The target was a PIN domain-containing protein from an unclassified Thiomonas, and the sequence may be just one domain of it. The site was a largely helical surface that mixed hydrophobic and charged side chains.

Target: MSEGWVLDSNVVLDWLVFNDASMHEPAARLRAGHARWLICPAMRVELEDVVTRPAFARRGDFGAALRALFDTRAQLLADPTTDARLRCRDVDDQVFVDLALQHRAALLLTRDRALLELAPQAAARGLRIARPDALAPIR

Starting antibody Fv: VH: EVQLQQSGPELVKPGASVKISCKASGYTFTDDFMNWVKQSHGKNLEWIGLILPGFRYIRYNQKFKGKATLTVDKSSRTAYMELLSLTSEDSAVYYCARAKNLRGALDVWGAGTTVTVSS VL: DIQMTQTTSSLSASLGDRVTISCRASQDINENLHWYQQKPDGTVNLLIFYADHLESGVPSRFSGSGSGTDYSLTISNLEQEDIATYFCQQSYSFPATFGGGTKLEIK

The predicted pose of the binder on its target:
């Protein structure tokens, strides 16, 4: 069974909206089935809300693209319980850590300093927290 | 009318920090990306980063990672940039600017905030 | 990072002239190219976005063209108020980058 990955919302936007080079390798691994992208309703709601805002809507129908990405690449899980074992100082980011730990994800991809600060403690629990560009290209 | 009102000039000592404000009016503050741009010696423009006030999306130019921190206060419709550990190389004019689209054209600019770092 | 080059750092022309300012990207930026005017007092205005779209309120004597790596801004019928420095900027990829600017002076 392939390992589970959690992506914070900004990394998903880098992937879907900005086609950022840092997401090319992570996206390739997800397409190849080497990892499962884990999401929950709270994450889905947040992304669907942000991509329909004027800044995004003026450039494209990212709502439809996001829906297609969820349908083809994501595993929808229940929202995590609030019994957090690692507390993130940014309450808005807590859901990513909670989902990753409760489902024993191998990787949480983020650029957020509040999440990255947890990396040593998360590693002790089997979770790698890293930036997208930390994944080496497959040769 | 869309306007970005920046805080006034700053004269600061090396090693200090400064926080520059940019108050938006005439549009929905949470709808559009706010960008910050540095201008050195009256000519070279450098993009520092952007933030989406209605969502916590932030990107920095790697050159300014650790130097600049972008924040917003939605209730006052104000964007902030804090510059840390100032040196003479940080003396410049700093602009805030609204993006017309995702990360594209900067259609409204503030008047600029001059930061002077002197011993 | 994508390098933006404006090889002409200053340009001198007469009222009524037609001038062209060039901008070259270090890679294809798919027309994600914008032009700004910075007046001597520091005021910055968007003139052209996505290579050839005129910003609302900007006089029609300004026009943009180009594709791929090569872009230009043309000012026809030069007026006194066009004394400024002109910058190109790409928004194709992070970080956004600017050209070095072209200062336009009137003889």
């Amino acid at each position: 069974m392939s390992e589970g990955w959690v992506l914070d919302s900004n990394v998903v936007l880098d992937w879907l909206v900005f086609n950022d080079a840092s997401m090319h390798e992570p996206a390739a691994r997800l397409r190849a089935g080497h990892a499962r992208w884990l999401i929950c309703p709270a994450m889905r709601v947040e992304l669907e809300d942000v991509v329909t805002r004027p800044a995004f809507a003026r450039r494209g129908d990212f709502g439809a693209a996001l829906r297609a990405l969820f349908d083809t690449r994501a595993q929808l899980l229940a929202d995590p319980t609030t019994d957090a074992r690692l507390r993130c100082r940014d309450v808005d980011d807590q859901v990513f850590v909670d989902l990753a730990l409760q489902h024993r994800a191998a990787l949480l991809l983020t650029r957020d300093r509040a999440l990255l600060e947890l990396a040593p403690q998360a590693a002790a629990r089997g979770l790698r927290i890293a930036r997208p560009d930390a994944l080496a290209p497959i040769r | 009318e869309v306007q970005l009102q920046q805080s006034g000039p700053e004269l600061v000592k090396p090693g200090a920090s400064v926080k520059i404000s940019c108050k938006a009016s005439g549009y929905t503050f949470t709808d559009d990306f706010m960008n910050w741009v540095k201008q050195s010696h009256g000519k070279n423009l450098e993009w520092i980063g952007l933030i989406l006030p209605g969502f916590r999306y932030i990107r920095y130019n790697q050159k300014f990672k650790g130097k600049a921190t972008l924040t917003v206060d939605k209730s006052s419709r104000t964007a902030y940039m804090e510059l840390l550990s100032l040196t003479s190389e940080d003396s410049a004019v700093y602009y805030c600017a609204r993006a017309k689209n995702l990360r594209g054209a900067l259609d409204v600019w503030g008047a600029g905030t001059t930061v002077t770092v002197s011993s | 990072d994508i390098q933006m080059t404006q090889t002409t750092s200053s340009l001198s022309a007469s009222l009524g002239d037609r001038v062209t300012i060039s901008c070259r990207a270090s890679q294809d930026i798919n027309e994600n190219l914008h032009w700004y005017q910075q007046k001597p007092d520091g005021t910055v205005n968007l003139l052209i976005f996505y290579a050839d779209h005129l910003e609302s309120g900007v006089p029609s004597r300004f026009s943009g063209s180009g594709s791929g790596t090569d872009y230009s801004l043309t000012i026809s019928n030069l007026e006194q108020e066009d004394i400024a420095t002109y910058f190109c900027q790409q928004s194709y990829s992070f970080p956004a980058t600017f050209g070095g600017g072209t200062k336009l002076e009137i003889k």

Numbering runs sequentially along each chain, without an antibody scheme. The hydrophobic part of the site included target L13, V17, F18, V50, F56 and F62, and the charged part included D14, D20, E46, R58 and R59. All structures and outcomes came from comparing computed models of the complex, and nothing was measured. Each candidate was made from the best design so far, the incumbent.

## Candidate 1

Relative to the starting design, heavy-chain Y57F/N101S/R103N was predicted to disfavor complex formation strongly. In CDR-H2, F57 still lay against target N10, L13 and F18, but lacked the hydroxyl to hydrogen-bond with D14. In CDR-H3, S101 let go of target R59 and N103 only grazed the target. Heavy-chain R56 gained a salt bridge to target D92, evidently too little compensation. No single change could be blamed.

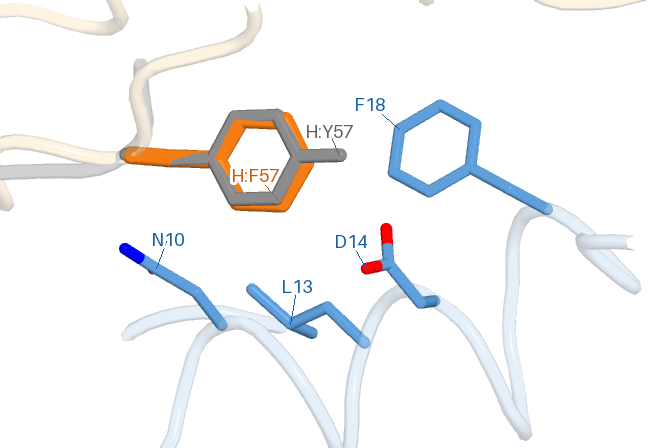
Heavy-chain Y57F, old side chain gray and new orange, with target N10, L13, D14 and F18 in blue. Throughout, dashed lines are the polar contacts of just the one model drawn; only those that persist from model to model count as bonds in the text.

## Candidate 2

Heavy-chain R59P was predicted to weaken binding greatly. This CDR-H2 arginine had formed salt bridges with target D14 and D20, despite resting against the like-charged R111. The variant had no reliable placement. Proline removes the charge and constrains the backbone, and either could have mattered.

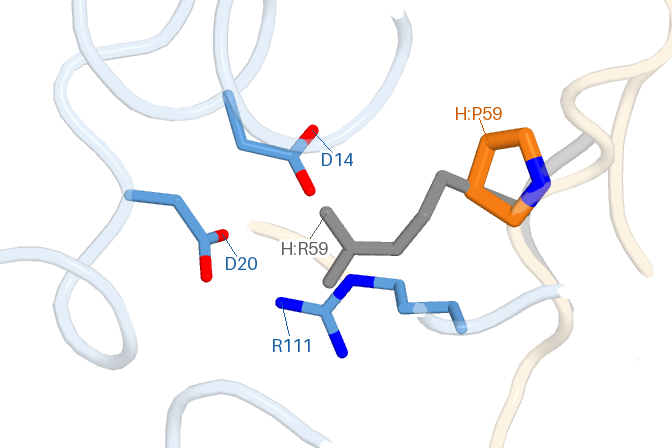
Heavy-chain R59P, overlaid on the earlier pose, with target D14, D20 and R111.

## Candidate 3

The heavy-chain K100R variant was modelled as a much worse binder than the incumbent. This CDR-H3 position kept its backbone hydrogen bond to target R58, but the new side chain pressed against that arginine, bringing two positive charges together. Heavy-chain L102 also lost contact with target F56, so repulsion may have disturbed the loop.

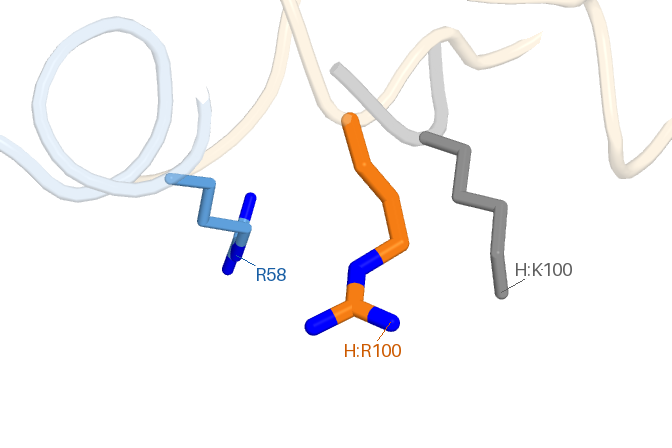
Heavy-chain K100R beside target R58.

## Candidate 4

With heavy-chain F55W/R59K and light-chain N32W, the binder was expected to grip far more loosely than the incumbent. Heavy-chain F55 had rested on target L13, E46 and V50, heavy-chain R59 had paired with target D14 and D20, and light-chain N32, in CDR-L1, had just brushed target R59. The tryptophans may have been too bulky, but no dependable complex emerged to show it.

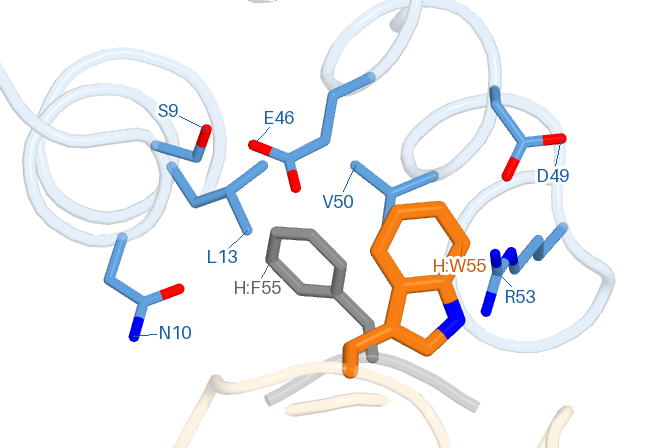
Heavy-chain F55W, overlaid on the earlier pose, near target L13, E46, V50 and R53.

## Candidate 5

Heavy-chain F55D seemed, in the model, to disfavor complex formation severely, leaving the binder's placement uncertain. Aspartate would supply little of the CDR-H2 ring's hydrophobic contact with target L13 and V50, and would put a negative charge near E46.

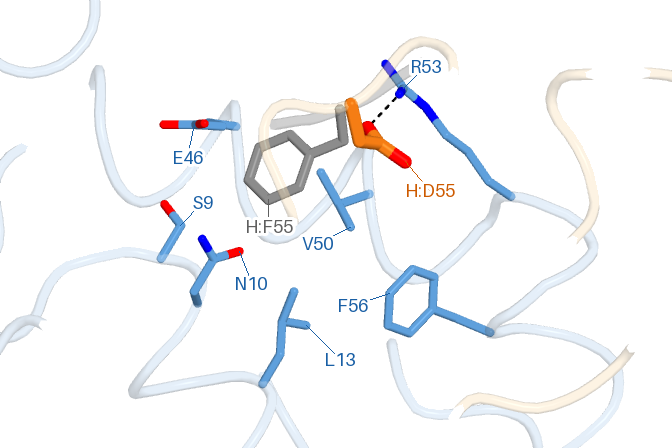
Heavy-chain F55D near target L13, E46, V50 and R53.

## Candidate 6

Light-chain F94L was predicted to weaken binding sharply. The CDR-L3 phenylalanine had met target F18, and the variant could not be positioned with confidence. Since leucine is also hydrophobic, the ring's reach or flat face was probably what counted.

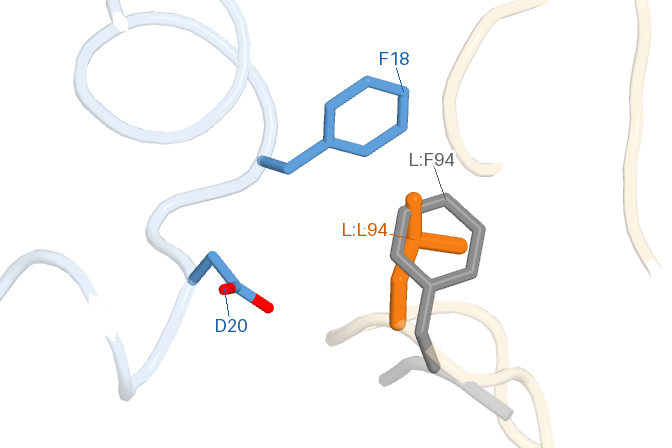
Light-chain F94L with target F18 and D20.

## Candidate 7

The heavy-chain Y57D variant was computed to be a far poorer binder, with no trustworthy bound arrangement. Tyrosine had covered target N10, L13 and F18 while hydrogen-bonding to D14. Aspartate would likely give up that packing and repel D14.

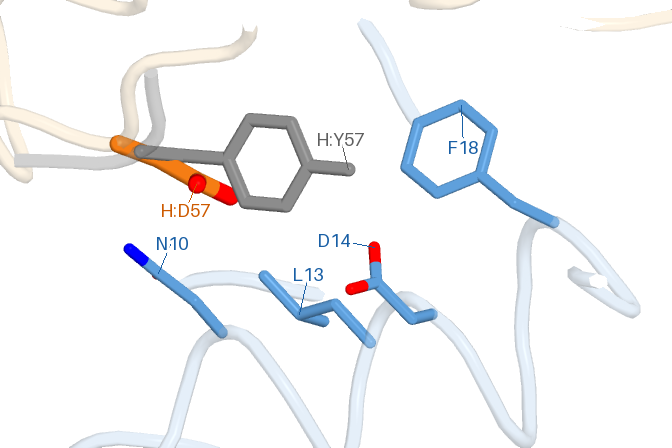
Heavy-chain Y57D, overlaid on the earlier pose, with target N10, L13, D14 and F18.

## Candidate 8

Once heavy-chain D31N/G54S/Y57T was made, the predicted grip was much looser than the incumbent's. In CDR-H1, D31 had touched target P54 and shared a backbone hydrogen bond with A55, while the heavy-chain G54 backbone had bonded to target R53. The new contacts could not be read reliably. Losing the tyrosine was a plausible cause, given candidate 7, though the other changes may have contributed.

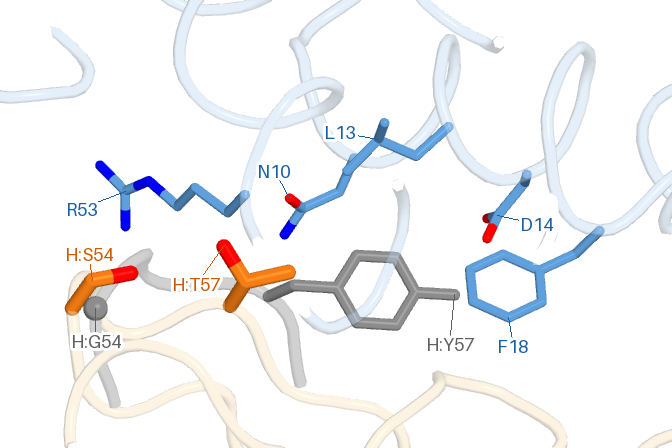
Heavy-chain G54S/Y57T, overlaid on the earlier pose, with target N10, L13, D14, F18 and R53.

## Candidate 9

Relative to the incumbent, still the starting design, heavy-chain Y57F/K100N/R103E was predicted to disfavor complex formation heavily. F57 again kept the packing but lost the bond to target D14, while N100 preserved the backbone bond to target R58. E103 left target F18 and scarcely reached target R59, which heavy-chain N101 also released. The damage could have come from either loop.

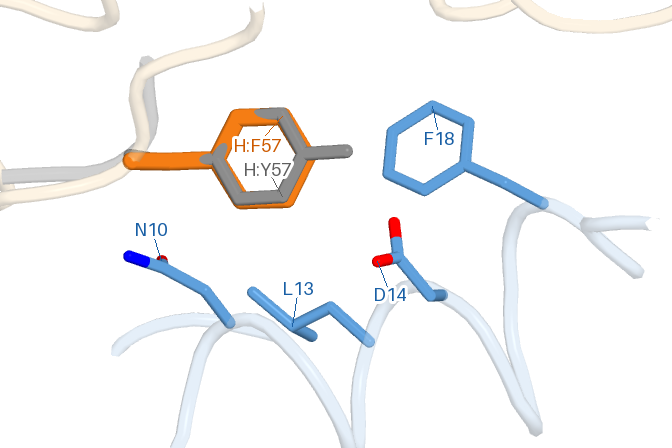
Heavy-chain Y57F with target N10, L13, D14 and F18.

## Candidate 10

Heavy-chain N101E/L102V/R103Y was predicted to strengthen binding, and this candidate became the incumbent. E101 stayed against target R59, a reasonable neighbor for an acid, although no salt bridge appeared. The shorter V102 kept target F18, F56 and R59, gave up V17 and F62, and gained packing and a backbone hydrogen bond with A55. Heavy-chain D31 lost its own bond to that alanine.

Heavy-chain Y103 retained the contact with target F18 and added a backbone hydrogen bond to target R59. CDR-H3 may have seated better with less positive charge facing the target's arginines, but the credit belonged to the changes jointly.

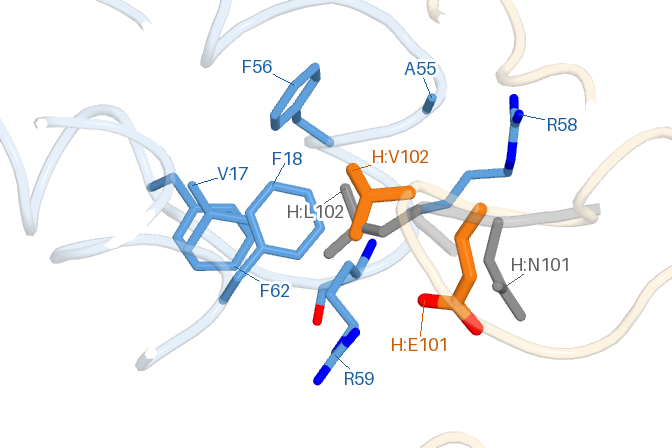
Heavy-chain N101E/L102V with target V17, F18, A55, F56, R58, R59 and F62.

## Candidate 11

On this new background, the heavy-chain K100R variant was modelled as about as good a binder as the incumbent, and was not kept. The backbone bond to target R58 persisted, and heavy-chain V102 picked up target V17. The close approach of like charges in candidate 3 was absent, suggesting that the altered loop accommodated arginine differently.

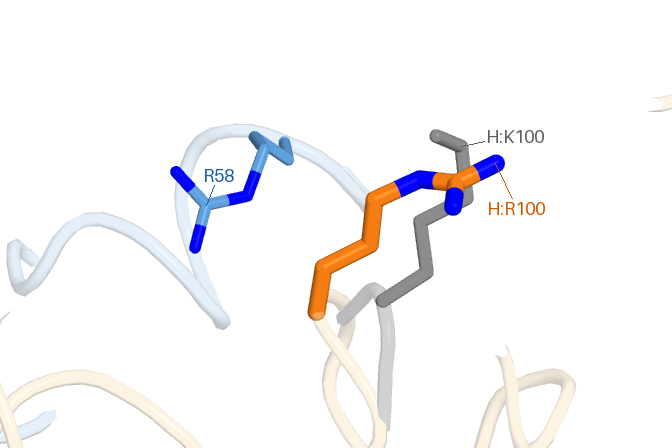
Heavy-chain K100R with target R58.

## Candidate 12

With heavy-chain G54W/F55K/R59H, the binder was expected to grip about as tightly as the incumbent, which stayed. W54 lost glycine's backbone bond to target R53 but took over the phenylalanine's patch on target S9, L13, E46 and V50. K55 formed salt bridges with target E46 and D93 and a backbone bond to N10, while heavy-chain R56 lost its links to target N10 and E46 and paired with D90. In effect, these roles had moved one position along the loop.

Heavy-chain H59 traded arginine's salt bridges for a hydrogen bond to target D20 and no longer crowded R111. Heavy-chain D31 left target P54 for a salt bridge with R53, and heavy-chain L50 reached target F18. Gains and losses apparently balanced.

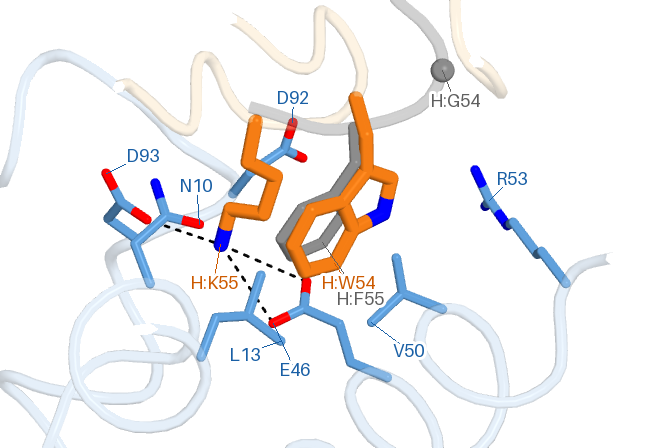
Heavy-chain G54W/F55K near target N10, L13, E46, V50 and D93.

## Candidate 13

Relative to the incumbent, heavy-chain A99Q seemed in the model to favor complex formation, and it was carried forward. Neither residue at this CDR-H3 position made a lasting target contact, so the effect was presumably indirect. Heavy-chain V102 gained target V17 and F62, and heavy-chain F55 gained target R53. Meanwhile, target R59 lost its packing with heavy-chain E101 and its backbone bond with Y103. Glutamine may have shifted the loop toward fuller hydrophobic contact.

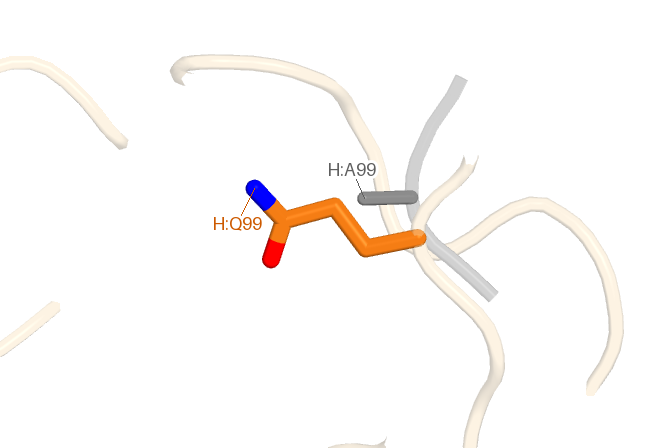
Heavy-chain A99Q, with no target residue near enough to draw.

## Candidate 14

Heavy-chain F33V/R59K/V102F was predicted to weaken binding drastically, and gave no credible bound structure. In CDR-H1, F33 had covered target A55 and F56, which valine might not reach. Lysine might not reproduce arginine's pairing with target D14 and D20, and phenylalanine might overfill the space among target V17, F18, F56 and F62. These possibilities could not be separated.

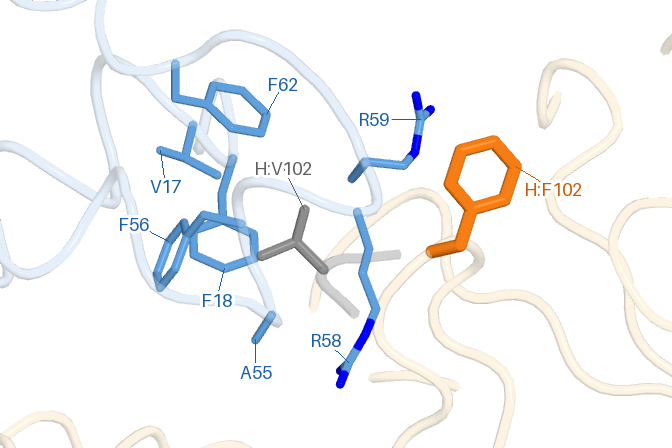
Heavy-chain V102F, overlaid on the earlier pose, near target V17, F18, F56 and F62.

## Candidate 15

The heavy-chain Y57W variant was computed to be a worse binder than the incumbent. Tryptophan maintained contact with target N10, L13 and F18 but made no hydrogen bond to D14, and heavy-chain R56 lost its backbone bond to target N10. Aromatic bulk alone apparently could not replace tyrosine.

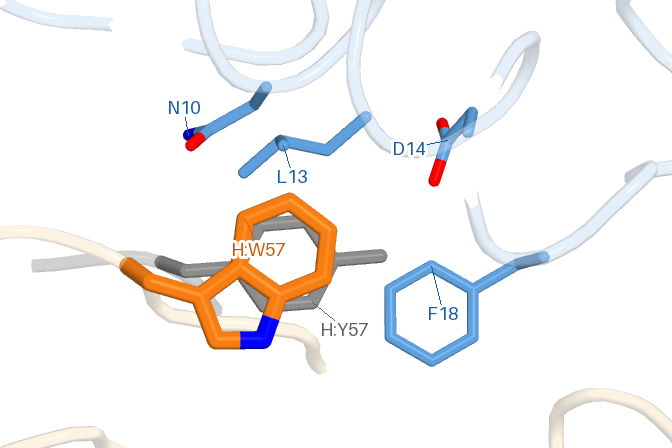
Heavy-chain Y57W with target N10, L13, D14 and F18.

## What the predictions favored

The best design was candidate 13, which carried heavy-chain A99Q/N101E/L102V/R103Y. It was predicted to bind far better than the start, with a confidently modelled interface.

Final design: VH: EVQLQQSGPELVKPGASVKISCKASGYTFTDDFMNWVKQSHGKNLEWIGLILPGFRYIRYNQKFKGKATLTVDKSSRTAYMELLSLTSEDSAVYYCARQKEVYGALDVWGAGTTVTVSS VL: DIQMTQTTSSLSASLGDRVTISCRASQDINENLHWYQQKPDGTVNLLIFYADHLESGVPSRFSGSGSGTDYSLTISNLEQEDIATYFCQQSYSFPATFGGGTKLEIK

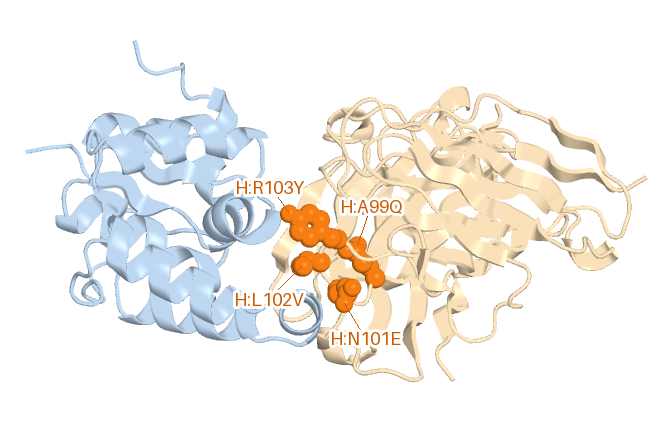
The whole final complex, target pale blue and binder pale orange, with side chains that differ from the start as orange spheres.

In CDR-H2, the predictions favored tyrosine at heavy-chain 57, its ring on target L13 and F18 and its hydroxyl at D14. Every candidate that replaced it fared worse. They also favored an aromatic over target L13 and V50, supplied by heavy-chain F55 or, in one combination, W54. Heavy-chain R59 suited target D14 and D20, with histidine tolerated in that same combination. Elsewhere, light-chain F94 and heavy-chain F33 provided rings against target F18 and F56, respectively, and heavy-chain D32 paired with target R58.

In CDR-H3, the preferred arrangement combined heavy-chain E101 near the target's arginines, a compact V102 in the hydrophobic patch and Y103 against target F18, where it finally also hydrogen-bonded to the backbone of target V17 and F18. Heavy-chain Q99 appeared to help indirectly. The predictions argued against acids at heavy-chain 55 or 57, proline at heavy-chain 59, leucine at light-chain 94, and positive charge pressed against target R58.